The surface that this binder covers is built mostly from loops and neighbouring stretches of helix, with acidic, aromatic and aliphatic side chains lying close together. It belongs to a gamma-glutamylcyclotransferase AIG2-like domain-containing protein from Mucilaginibacter. The binder is a nanobody (VHH), with three variable loops called CDR1, CDR2 and CDR3.

Target sequence: MEYIFVYGTLLKTFNAGVMRSVQEYLHFEGKGSILGQLYDLGQYPGLVEVASATDTITGEVYRTNNAQAVFAVLDEYEGDEYNRVVKTVKLGNQKEINCWVYVFIQELHPSHIKIINGDYLAYIRDKVNESNY

Starting nanobody: QVQLQESGGGLVQAGGSLRLSCAASGSIVSIITVGWYRQAPGKLRELVAAIRRGGSTKYADSVKGRFTISRDNAKNTVYLQMNSLKAEDTAVYYCNAREKTMYGLTDYWGQGTQVTVSS

Structure prediction before any mutation:
């Protein structure tokens, strides 16, 4: 039994085709949070590990009984800019579980934008309003 | 939309070299893999080489040590250096770009460029 934490384009609201293709192996456990920093990389976000993280990133936890099938699809989708690692995720009831998470492993550039509140959905909603500046 | 423009194909003697180029334009910011496939008459299209956005590369066993894939990010161009060419390398070579979207991975293909290796 393995757990997966997602925080970007794989969130439920986006209805990603890659998530649908493995949905028979996935069970939604609930919302959760993880320590780290979140960046807008242009068309998708990346979670960056930092040694003394105080920021939280919000996302969703899924359970799977067929990690091999799920990871074959998701590893291909995420690509080599990410590494899949185990990190502690806090659930809404304060319970902690270990989840697989895709962390961004490339060097950050000045064009990458920190998502201050760690909430990709809120960030994308706010981007719609950028043209009103 | 992604547009791929291939160049560098042609006729070359066995043992010779050729360099293919694939220039990408359009909405390319979410392209995570660029690669080369080839198809000889009567055969299935096969992967030759690919380079992923993070820099990792993959090669078909039949070309390892002879072909090198590389990229120039300033020109949005991927190259395939083909050395020690053999008759069995004769094929139409296609550039492929793979886009990461919320729907999954989407493939874009070039028109193909003919590579012919004569003895």
């Amino acid at each position: 039994m393995e757990y997966i934490f997602v925080y970007g384009t794989l969130l439920k609201t986006f209805n990603a085709g890659v998530m649908r293709s493995v949905q028979e192996y996935l069970h939604f456990e609930g919302k959760g949070s993880i320590l780290g920093q979140l960046y807008d990389l242009g068309q998708y976000p990346g979670l960056v590990e930092v040694a003394s993280a105080t920021d939280t990133i919000t996302g969703e936890v899924y359970r799977t009984n067929n990690a091999q099938a799920v990871f074959a699809v998701l590893d291909e989708y995420e690509g080599d800019e990410y590494n899949r690692v185990v990190k502690t995720v806090k659930l809404g009831n304060q319970k902690e579980i270990n989840c697989w998470v895709y962390v961004f492993i490339q060097e950050l550039h000045p064009s990458h934008i920190k998502i201050i509140n760690g909430d990709y959905l809120a960030y994308i909603r706010d981007k719609v309003n950028e043209s009103n500046y | 939309q992604v547009q791929l423009q291939e160049s560098g194909g042609g006729l070359v003697q066995a043992g010779g070299s050729l360099r293919l180029s694939c220039a990408a334009s359009g909405s390319i910011v979410s392209i995570i893999t660029v690669g080369w496939y080839r198809q000889a008459p009567g055969k299935l299209r096969e992967l030759v080489a690919a380079i992923r956005r993070g820099g990792s590369t993959k090669y078909a066993d039949s070309v390892k040590g002879r072909f090198t894939i590389s990229r120039d990010n300033a020109k949005n161009t991927v190259y395939l250096q083909m050395n020690s060419l053999k008759a069995e390398d004769t094929a139409v070579y296609y550039c492929n770009a793979r886009e990461k979207t919320m729907y999954g991975l989407t493939d874009y293909w070039g028109q193909g460029t003919q590579v012919t290796v004569s003895s």

Every structure and outcome here is computed, with each effect drawn from a comparison of predicted interfaces rather than from measurement. Numbering runs sequentially along each chain and follows no antibody scheme. Each candidate makes one or more swaps in the current lead, the best design so far, and is compared with it.

## Candidate 1: position 32

Our model estimates that p.Ile32Tyr diminishes binding. This CDR1 swap replaces a branched aliphatic side chain with a larger aromatic one. Neither the starting nanobody nor the variant can be placed on the target with confidence, so there are no dependable contacts to explain the loss. The starting design remains the current lead.

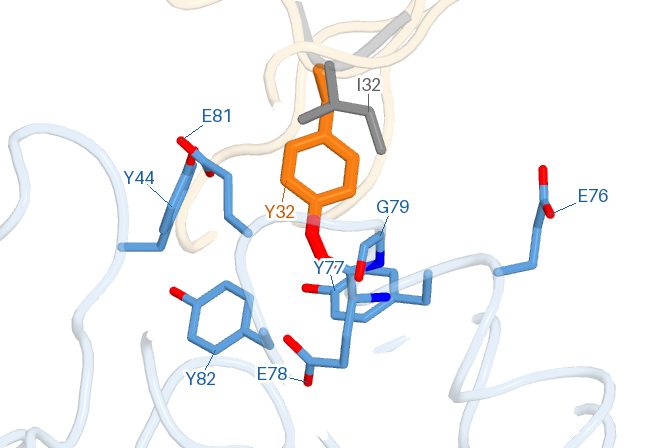
The p.Ile32Tyr swap near target Tyr44, Tyr77, Glu78 and Glu81, with the old side chain in gray, the new one in orange and target residues in blue. Each close-up shows one of several predicted models, with close polar atoms joined by dashes; some don't hold up in repeat predictions, and the text doesn't count them.

## Candidate 2: position 56

The p.Ser56Glu variant probably binds the target less well. A small hydroxyl side chain in CDR2 becomes a longer, negatively charged one. Such a charge could be unwelcome near the target's acidic residues, but with both placements uncertain this is only a guess. The swap is dropped.

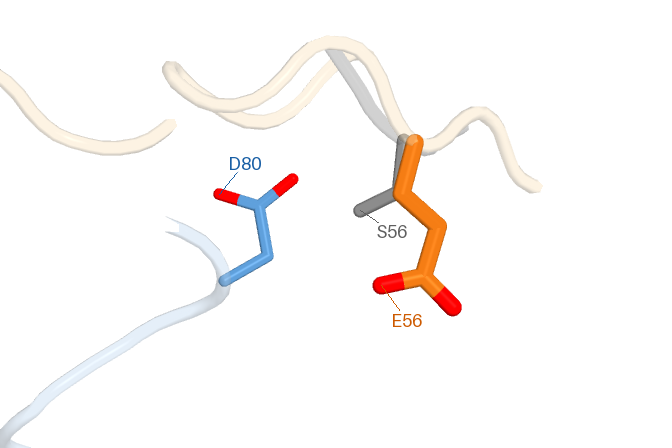
The p.Ser56Glu swap, shown with target Asp80.

## Candidate 3: position 56 again

The predicted affinity conferred by p.Ser56Tyr trails that of the current lead. Tyrosine keeps a hydroxyl but carries it at the end of a bulky ring, and the binder still has no reliable position. Because a neutral replacement also loses, charge alone cannot account for both results at this site. Ser56 stays.

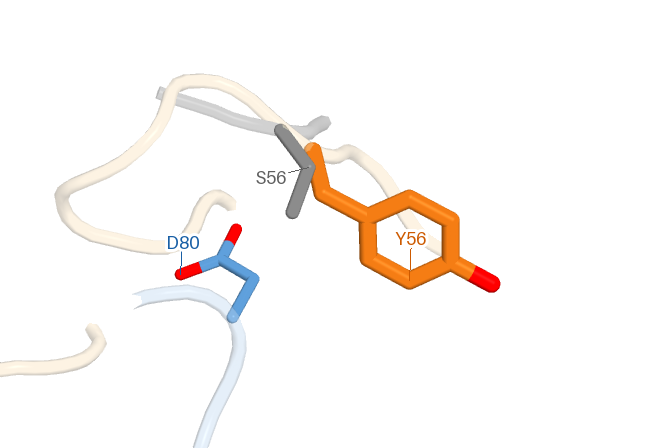
The p.Ser56Tyr swap, shown with target Asp80.

## Candidate 4: position 105

With p.Leu105Arg, the binder may well bind the target less avidly, according to the prediction. The swap trades a hydrophobic CDR3 residue for a long, positively charged one. The docking is uncertain before and after, so no contact explains the result. Leu105 is kept.

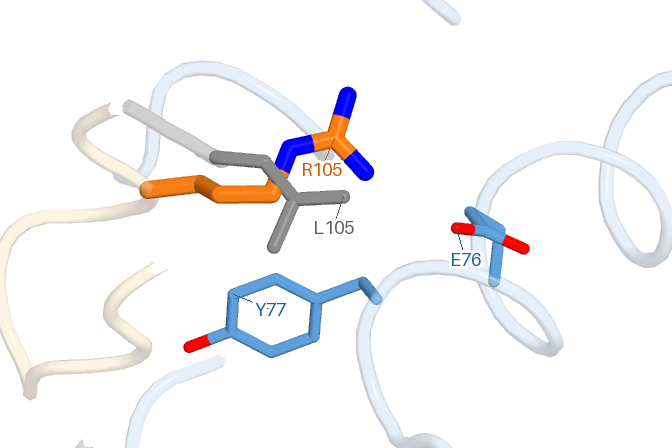
The p.Leu105Arg swap, shown with target Glu76 and Tyr77.

## Candidate 5: positions 56 and 105

Carrying p.Ser56Pro and p.Leu105Val, the binder is predicted to bind worse than the current lead. Proline removes both the hydroxyl and the backbone NH from CDR2 position 56, while valine shortens the hydrophobic side chain in CDR3. No trustworthy complex emerges, and the two effects cannot be separated. Neither swap is retained.

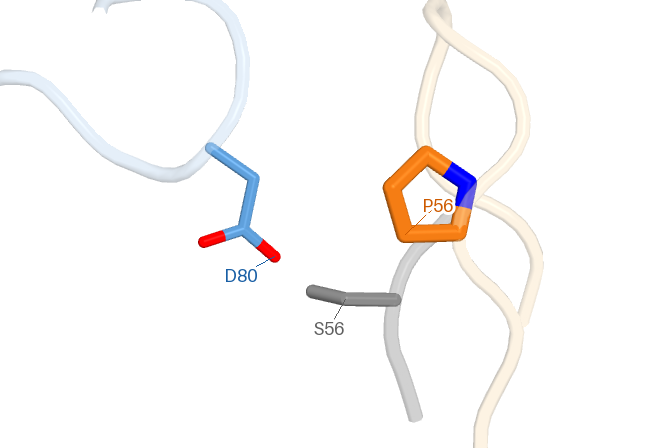
The p.Ser56Pro swap, shown with target Asp80.

## Candidate 6: positions 30, 55 and 103

Our model estimates that p.Ser30Ile, p.Gly55Asp and p.Tyr103His together weaken binding. They add hydrophobic bulk to CDR1, put a charge in place of a flexible glycine in CDR2, and shrink an aromatic ring in CDR3. The binder's placement remains unresolved, leaving the cause unknown. The starting design is still the current lead.

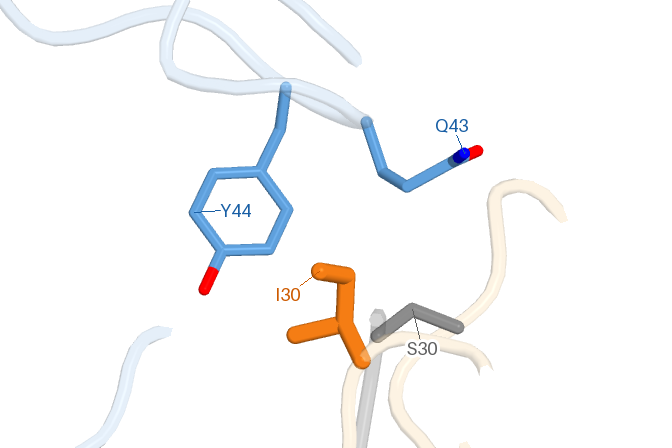
The p.Ser30Ile swap, shown with target Gln43 and Tyr44.

## Candidate 7: positions 29 and 102

The variant with p.Val29Phe and p.Met102Ile probably binds the target better. Where the starting design has no dependable placement, this one settles into a defined complex. In CDR3, the new Ile102 rests against target Phe14, Tyr120 and Ile124. In CDR1, the new Phe29 only grazes target Leu41.

Isoleucine is branched and less flexible than methionine, and it plausibly suits that cluster of rings and aliphatic carbon. Its contacts make it the more tempting explanation, but the swaps arrive together and neither can take the credit alone. Both are carried forward in the new current lead.

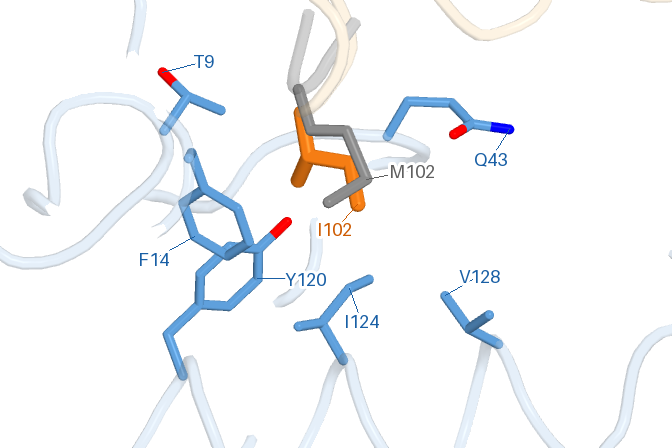
The p.Met102Ile swap near target Phe14, Tyr120 and Ile124, with the old binder laid onto the new pose.

## Candidate 8: position 32

The computed affinity conferred by p.Ile32Val falls short of the current lead's. Binder Ile32 lies against target Tyr44. Valine is just one carbon smaller, yet with it the complex is no longer confidently placed. A little lost contact with the ring may matter in this setting, where position 29 is phenylalanine and position 30 is serine. The current lead is unchanged.

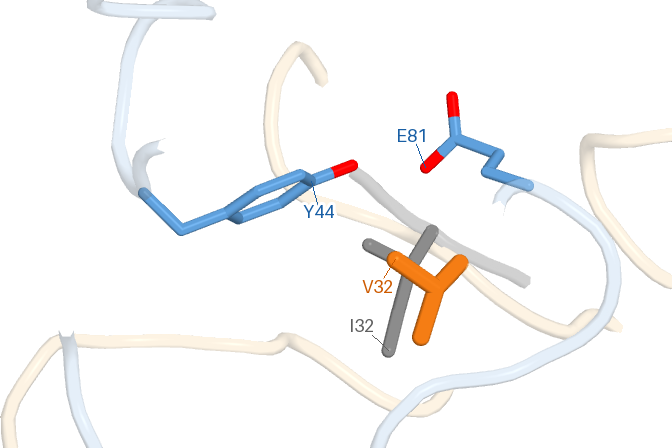
The p.Ile32Val swap, shown with target Tyr44 and Glu81.

## Candidate 9: positions 29, 30 and 32

With p.Phe29Thr, p.Ser30Gly and p.Ile32Val, the binder may well bind the target far more avidly, the model suggests. Thr29 sits against target Gly42, whereas Phe29 only brushes Leu41. Gly30 gives up the serine's closer contact with target Gln43 and lightly touches Gln43 and Tyr44. Val32 meets target Tyr44, as the isoleucine does. Over in CDR2, the unchanged Arg53 gains a hydrogen bond to that same tyrosine.

All three swaps make CDR1 smaller, which may let it settle against the target loop and bring CDR2 into a better position. Notice that p.Ile32Val loses on its own but belongs to a large gain here, so either its effect depends on its neighbours or they outweigh its cost. All three swaps enter the current lead.

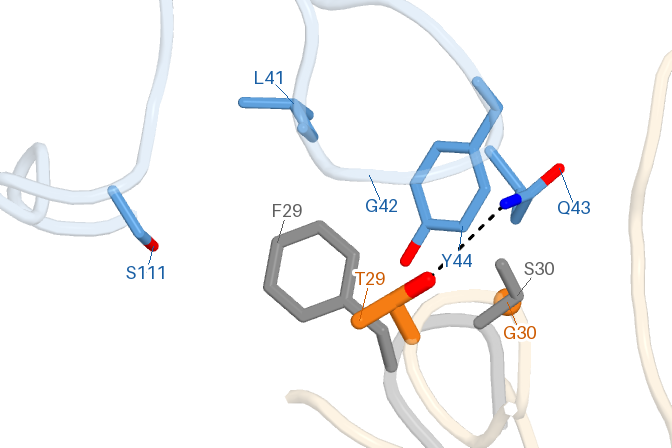
The p.Phe29Thr and p.Ser30Gly swaps, shown with target Leu41, Gly42, Gln43 and Tyr44.

## Candidate 10: positions 100 and 101

Carrying p.Lys100Arg and p.Thr101Pro, the binder is expected to bind far worse than the current lead. In CDR3, Lys100 runs alongside target Tyr44 and Tyr77 and forms a salt bridge with Glu78, while Thr101 leans on target Gln43. The variant has no reliable docking.

Arginine preserves the charge, but its broad, flat end may not fit where lysine does. Proline restricts the backbone right beside Ile102. Either could be responsible, and both are discarded.

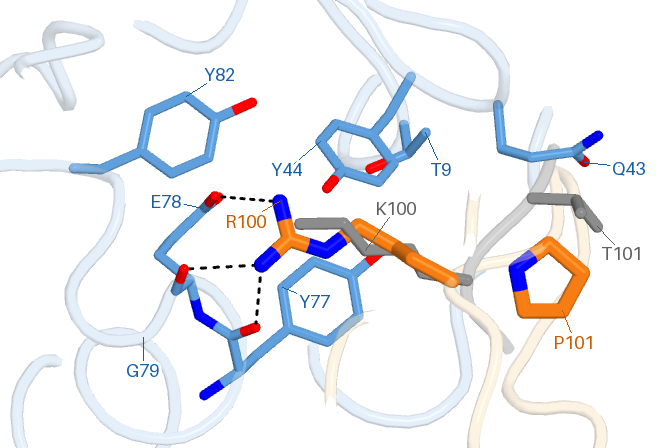
The p.Lys100Arg and p.Thr101Pro swaps, shown with target Gln43, Tyr44, Tyr77 and Glu78.

## Candidate 11: position 33

Our model estimates that p.Thr33Leu boosts binding. Neither threonine nor leucine at this CDR1 position makes a lasting contact with the target. The gain appears in CDR2, where binder Arg52 acquires a hydrogen bond to the backbone of target Glu76.

The larger, more hydrophobic leucine may alter packing within the nanobody and so adjust how CDR2 is presented. That mechanism is an inference, but this single swap does show that a residue can matter without touching the target. Leu33 joins the current lead.

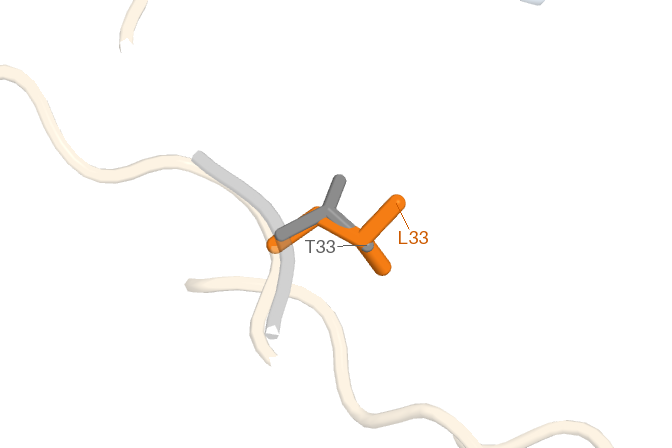
The p.Thr33Leu swap, with no target residue close enough to be drawn.

## Candidate 12: positions 30, 54 and 101

The variant with p.Gly30Asp, p.Gly54Ser and p.Thr101Ile probably binds the target much worse. In the current lead, Gly30 skims target Gln43 and Tyr44, the backbone of Gly54 hydrogen-bonds to target Asp80, and Thr101 contacts target Gln43. After the swaps, the model cannot place the binder with confidence.

Glycine allows close approaches and backbone angles that other residues find difficult, so losing two of them could distort the loops. Isoleucine also removes the hydroxyl at position 101. The blame cannot be apportioned, and none of the swaps is kept.

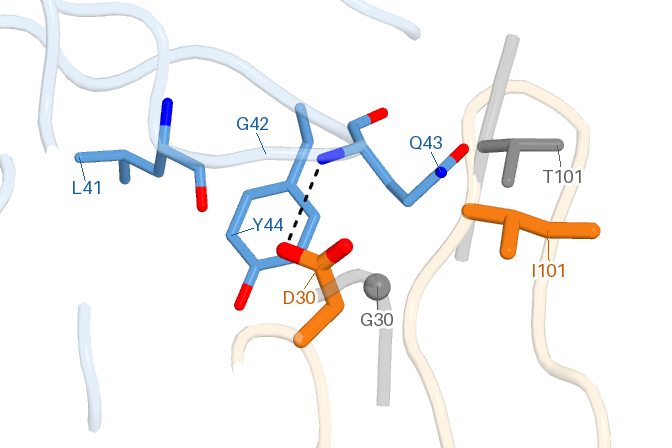
The p.Gly30Asp and p.Thr101Ile swaps, shown with target Leu41, Gly42, Gln43 and Tyr44.

## Candidate 13: position 28

The predicted affinity conferred by p.Ile28Thr roughly equals that of the current lead. This CDR1 position has no persistent contact with the target, whether it is hydrophobic or polar. Unlike the swap at position 33, this one shows no sign of an indirect benefit. The current lead keeps Ile28.

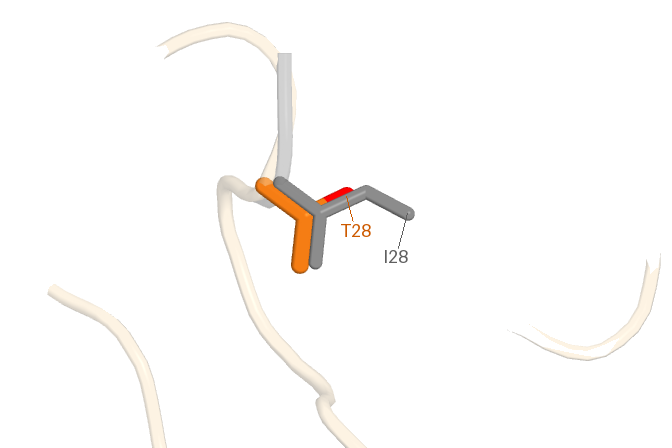
The p.Ile28Thr swap, with no target residue near enough to be drawn.

## Candidate 14: positions 29, 53 and 100

With p.Thr29Leu, p.Arg53Trp and p.Lys100His, the modelled binder may well bind the target far less avidly. Thr29 makes only glancing contact with the target loop from Leu41 to Tyr44, but the other two positions do more. Arg53 hydrogen-bonds to target Tyr44 and lies against Glu81, with which it forms a salt bridge. Lys100 supplies the salt bridge to target Glu78 and the contacts with Tyr44 and Tyr77.

Tryptophan is uncharged, and histidine is shorter than lysine and usually neutral. Losing both positive charges is a plausible reason why no dependable complex remains, although Leu29 may contribute. The swaps are dropped.

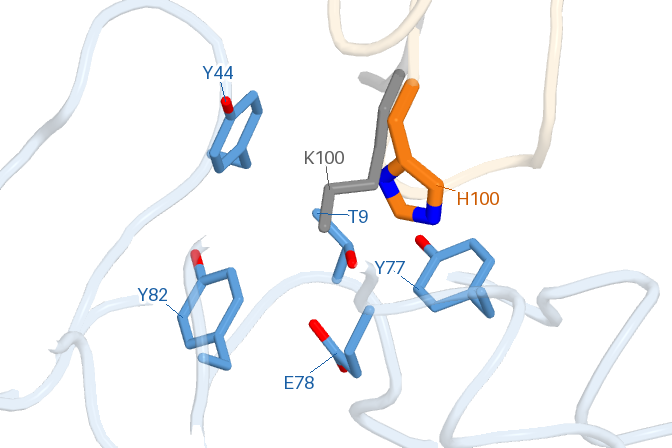
The p.Lys100His swap near target Tyr44, Tyr77 and Glu78, with the variant laid onto the earlier design's pose.

## Candidate 15: position 29

Carrying p.Thr29Ile, the binder is predicted to bind much like the current lead. Isoleucine nestles against target Gly42 and Gln43, where threonine touches the loop only lightly. The closer contact brings no clear gain, and the threonine hydroxyl appears dispensable. Both side chains branch at the beta carbon, which may be why they are interchangeable here. Thr29 stays.

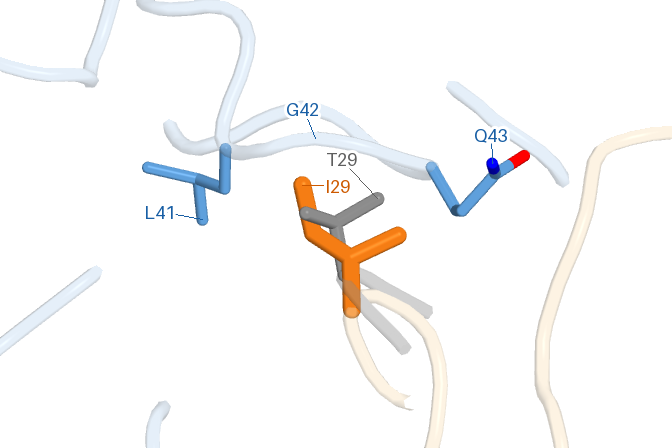
The p.Thr29Ile swap, shown with target Leu41, Gly42 and Gln43.

## Candidate 16: positions 30, 52 and 56

Our model estimates that p.Gly30Asp, p.Arg52Ser and p.Ser56Gly together diminish binding sharply. Binder Arg52 forms a salt bridge with target Glu76, hydrogen-bonds to its backbone, and lies across Gly79 and Asp80. Binder Ser56 sits against target Asp80 and hydrogen-bonds to it through both backbone and side chain.

Serine has neither the reach nor the charge of arginine, and glycine has no hydroxyl. Aspartate meanwhile adds a charged side chain where Gly30 passes close to target Gln43 and Tyr44. Any of these could explain why the docking becomes uncertain. A need for the Ser56 hydroxyl in that exact spot would also fit the earlier losses with glutamate, tyrosine and proline. The current lead stands.

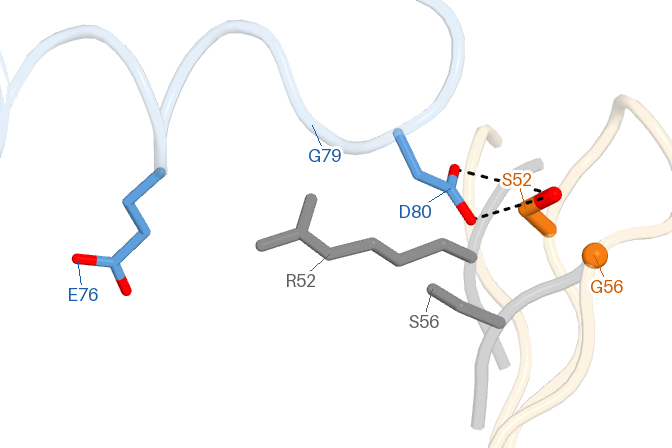
The p.Arg52Ser and p.Ser56Gly swaps, shown with target Glu76, Gly79 and Asp80.

## Candidate 17: positions 29, 54 and 102

The variant with p.Thr29Ser, p.Gly54Pro and p.Ile102Arg probably binds the target far worse. Serine trims the lightly touching Thr29. Proline has no backbone NH to donate where Gly54 bonds to target Asp80. Arginine brings a charge to the spot where Ile102 meets target Phe14, Tyr120 and Ile124.

The variant cannot be reliably positioned. The last two swaps look like the greater chemical mismatches, though neither is tested alone. None is carried forward.

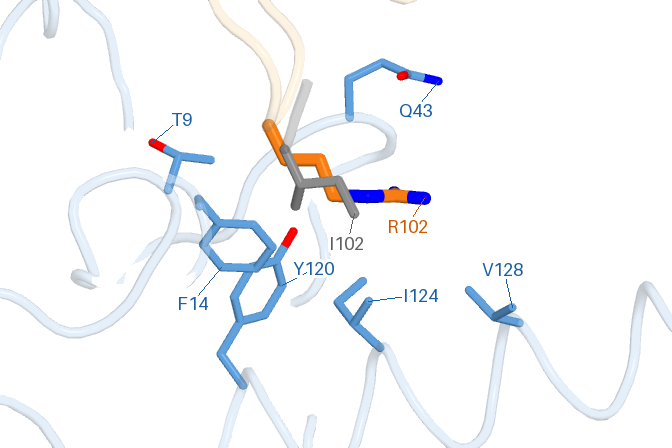
The p.Ile102Arg swap, shown with target Phe14, Tyr120 and Ile124.

## Candidate 18: positions 29, 30 and 53

The computed affinity conferred by p.Thr29Gly, p.Gly30Phe and p.Arg53Asn lags far behind that of the current lead. The CDR1 swaps remove one side chain and add a large ring next door, where the binder skirts target Gln43 and Tyr44. Asparagine can form hydrogen bonds, but it is short and neutral, so it cannot reproduce the salt bridge between Arg53 and target Glu81. Crowding, lost charge or both may explain why the model finds no convincing placement. These swaps are discarded.

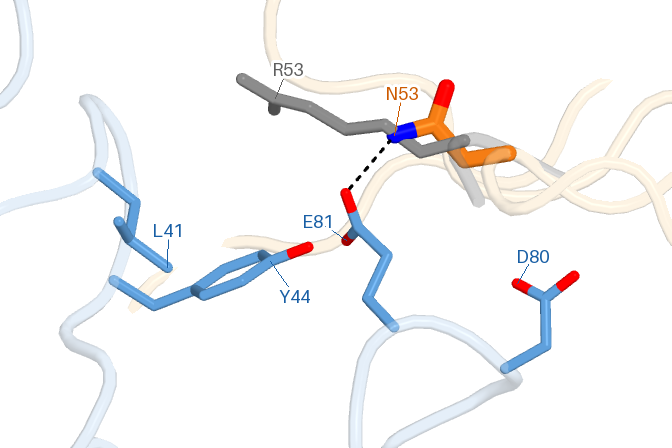
The p.Arg53Asn swap, shown with target Leu41, Tyr44, Asp80 and Glu81.

## The resulting design

The best design overall is candidate 11, which differs from the start by p.Val29Thr, p.Ser30Gly, p.Ile32Val, p.Thr33Leu and p.Met102Ile. It is predicted to bind far better than the starting nanobody, and its interface is modelled with confidence.

Final nanobody: QVQLQESGGGLVQAGGSLRLSCAASGSITGIVLVGWYRQAPGKLRELVAAIRRGGSTKYADSVKGRFTISRDNAKNTVYLQMNSLKAEDTAVYYCNAREKTIYGLTDYWGQGTQVTVSS

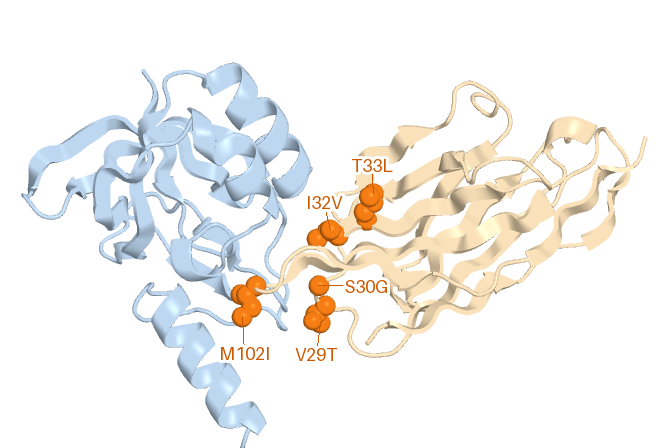
The whole final complex, with the target in pale blue, the binder in pale orange and the side chains that differ from the start as orange spheres.

## What this target wants

The predictions favor long, positively charged side chains facing the target's acidic stretch. Binder Arg52 pairs with target Glu76, Arg53 with Glu81, and Lys100 with Glu78. Between them, the last two also engage target Tyr44 and Tyr77. Target Asp80 is met by a run of small CDR2 residues, Gly54, Gly55 and Ser56, which offer backbone hydrogen bonds and a hydroxyl.

They also favor aliphatic side chains against the target's rings: binder Ile102 on the patch formed by Phe14, Tyr120 and Ile124, Leu105 on Tyr77, and Val32 on Tyr44. Binder Thr101 rests on target Gln43. CDR1 does best when compact, with threonine or isoleucine at 29, glycine at 30, and valine at 32 in that company. Leucine at 33 seems to help indirectly, and position 28 accepts isoleucine or threonine.

The predictions argue against replacing the three basic residues, enlarging the glycines at 30, 54 and 55, putting proline into these loops, or placing a charge at 102 or 105. Most of those warnings come from combined swaps, so they are firmer for the combinations than for any single residue.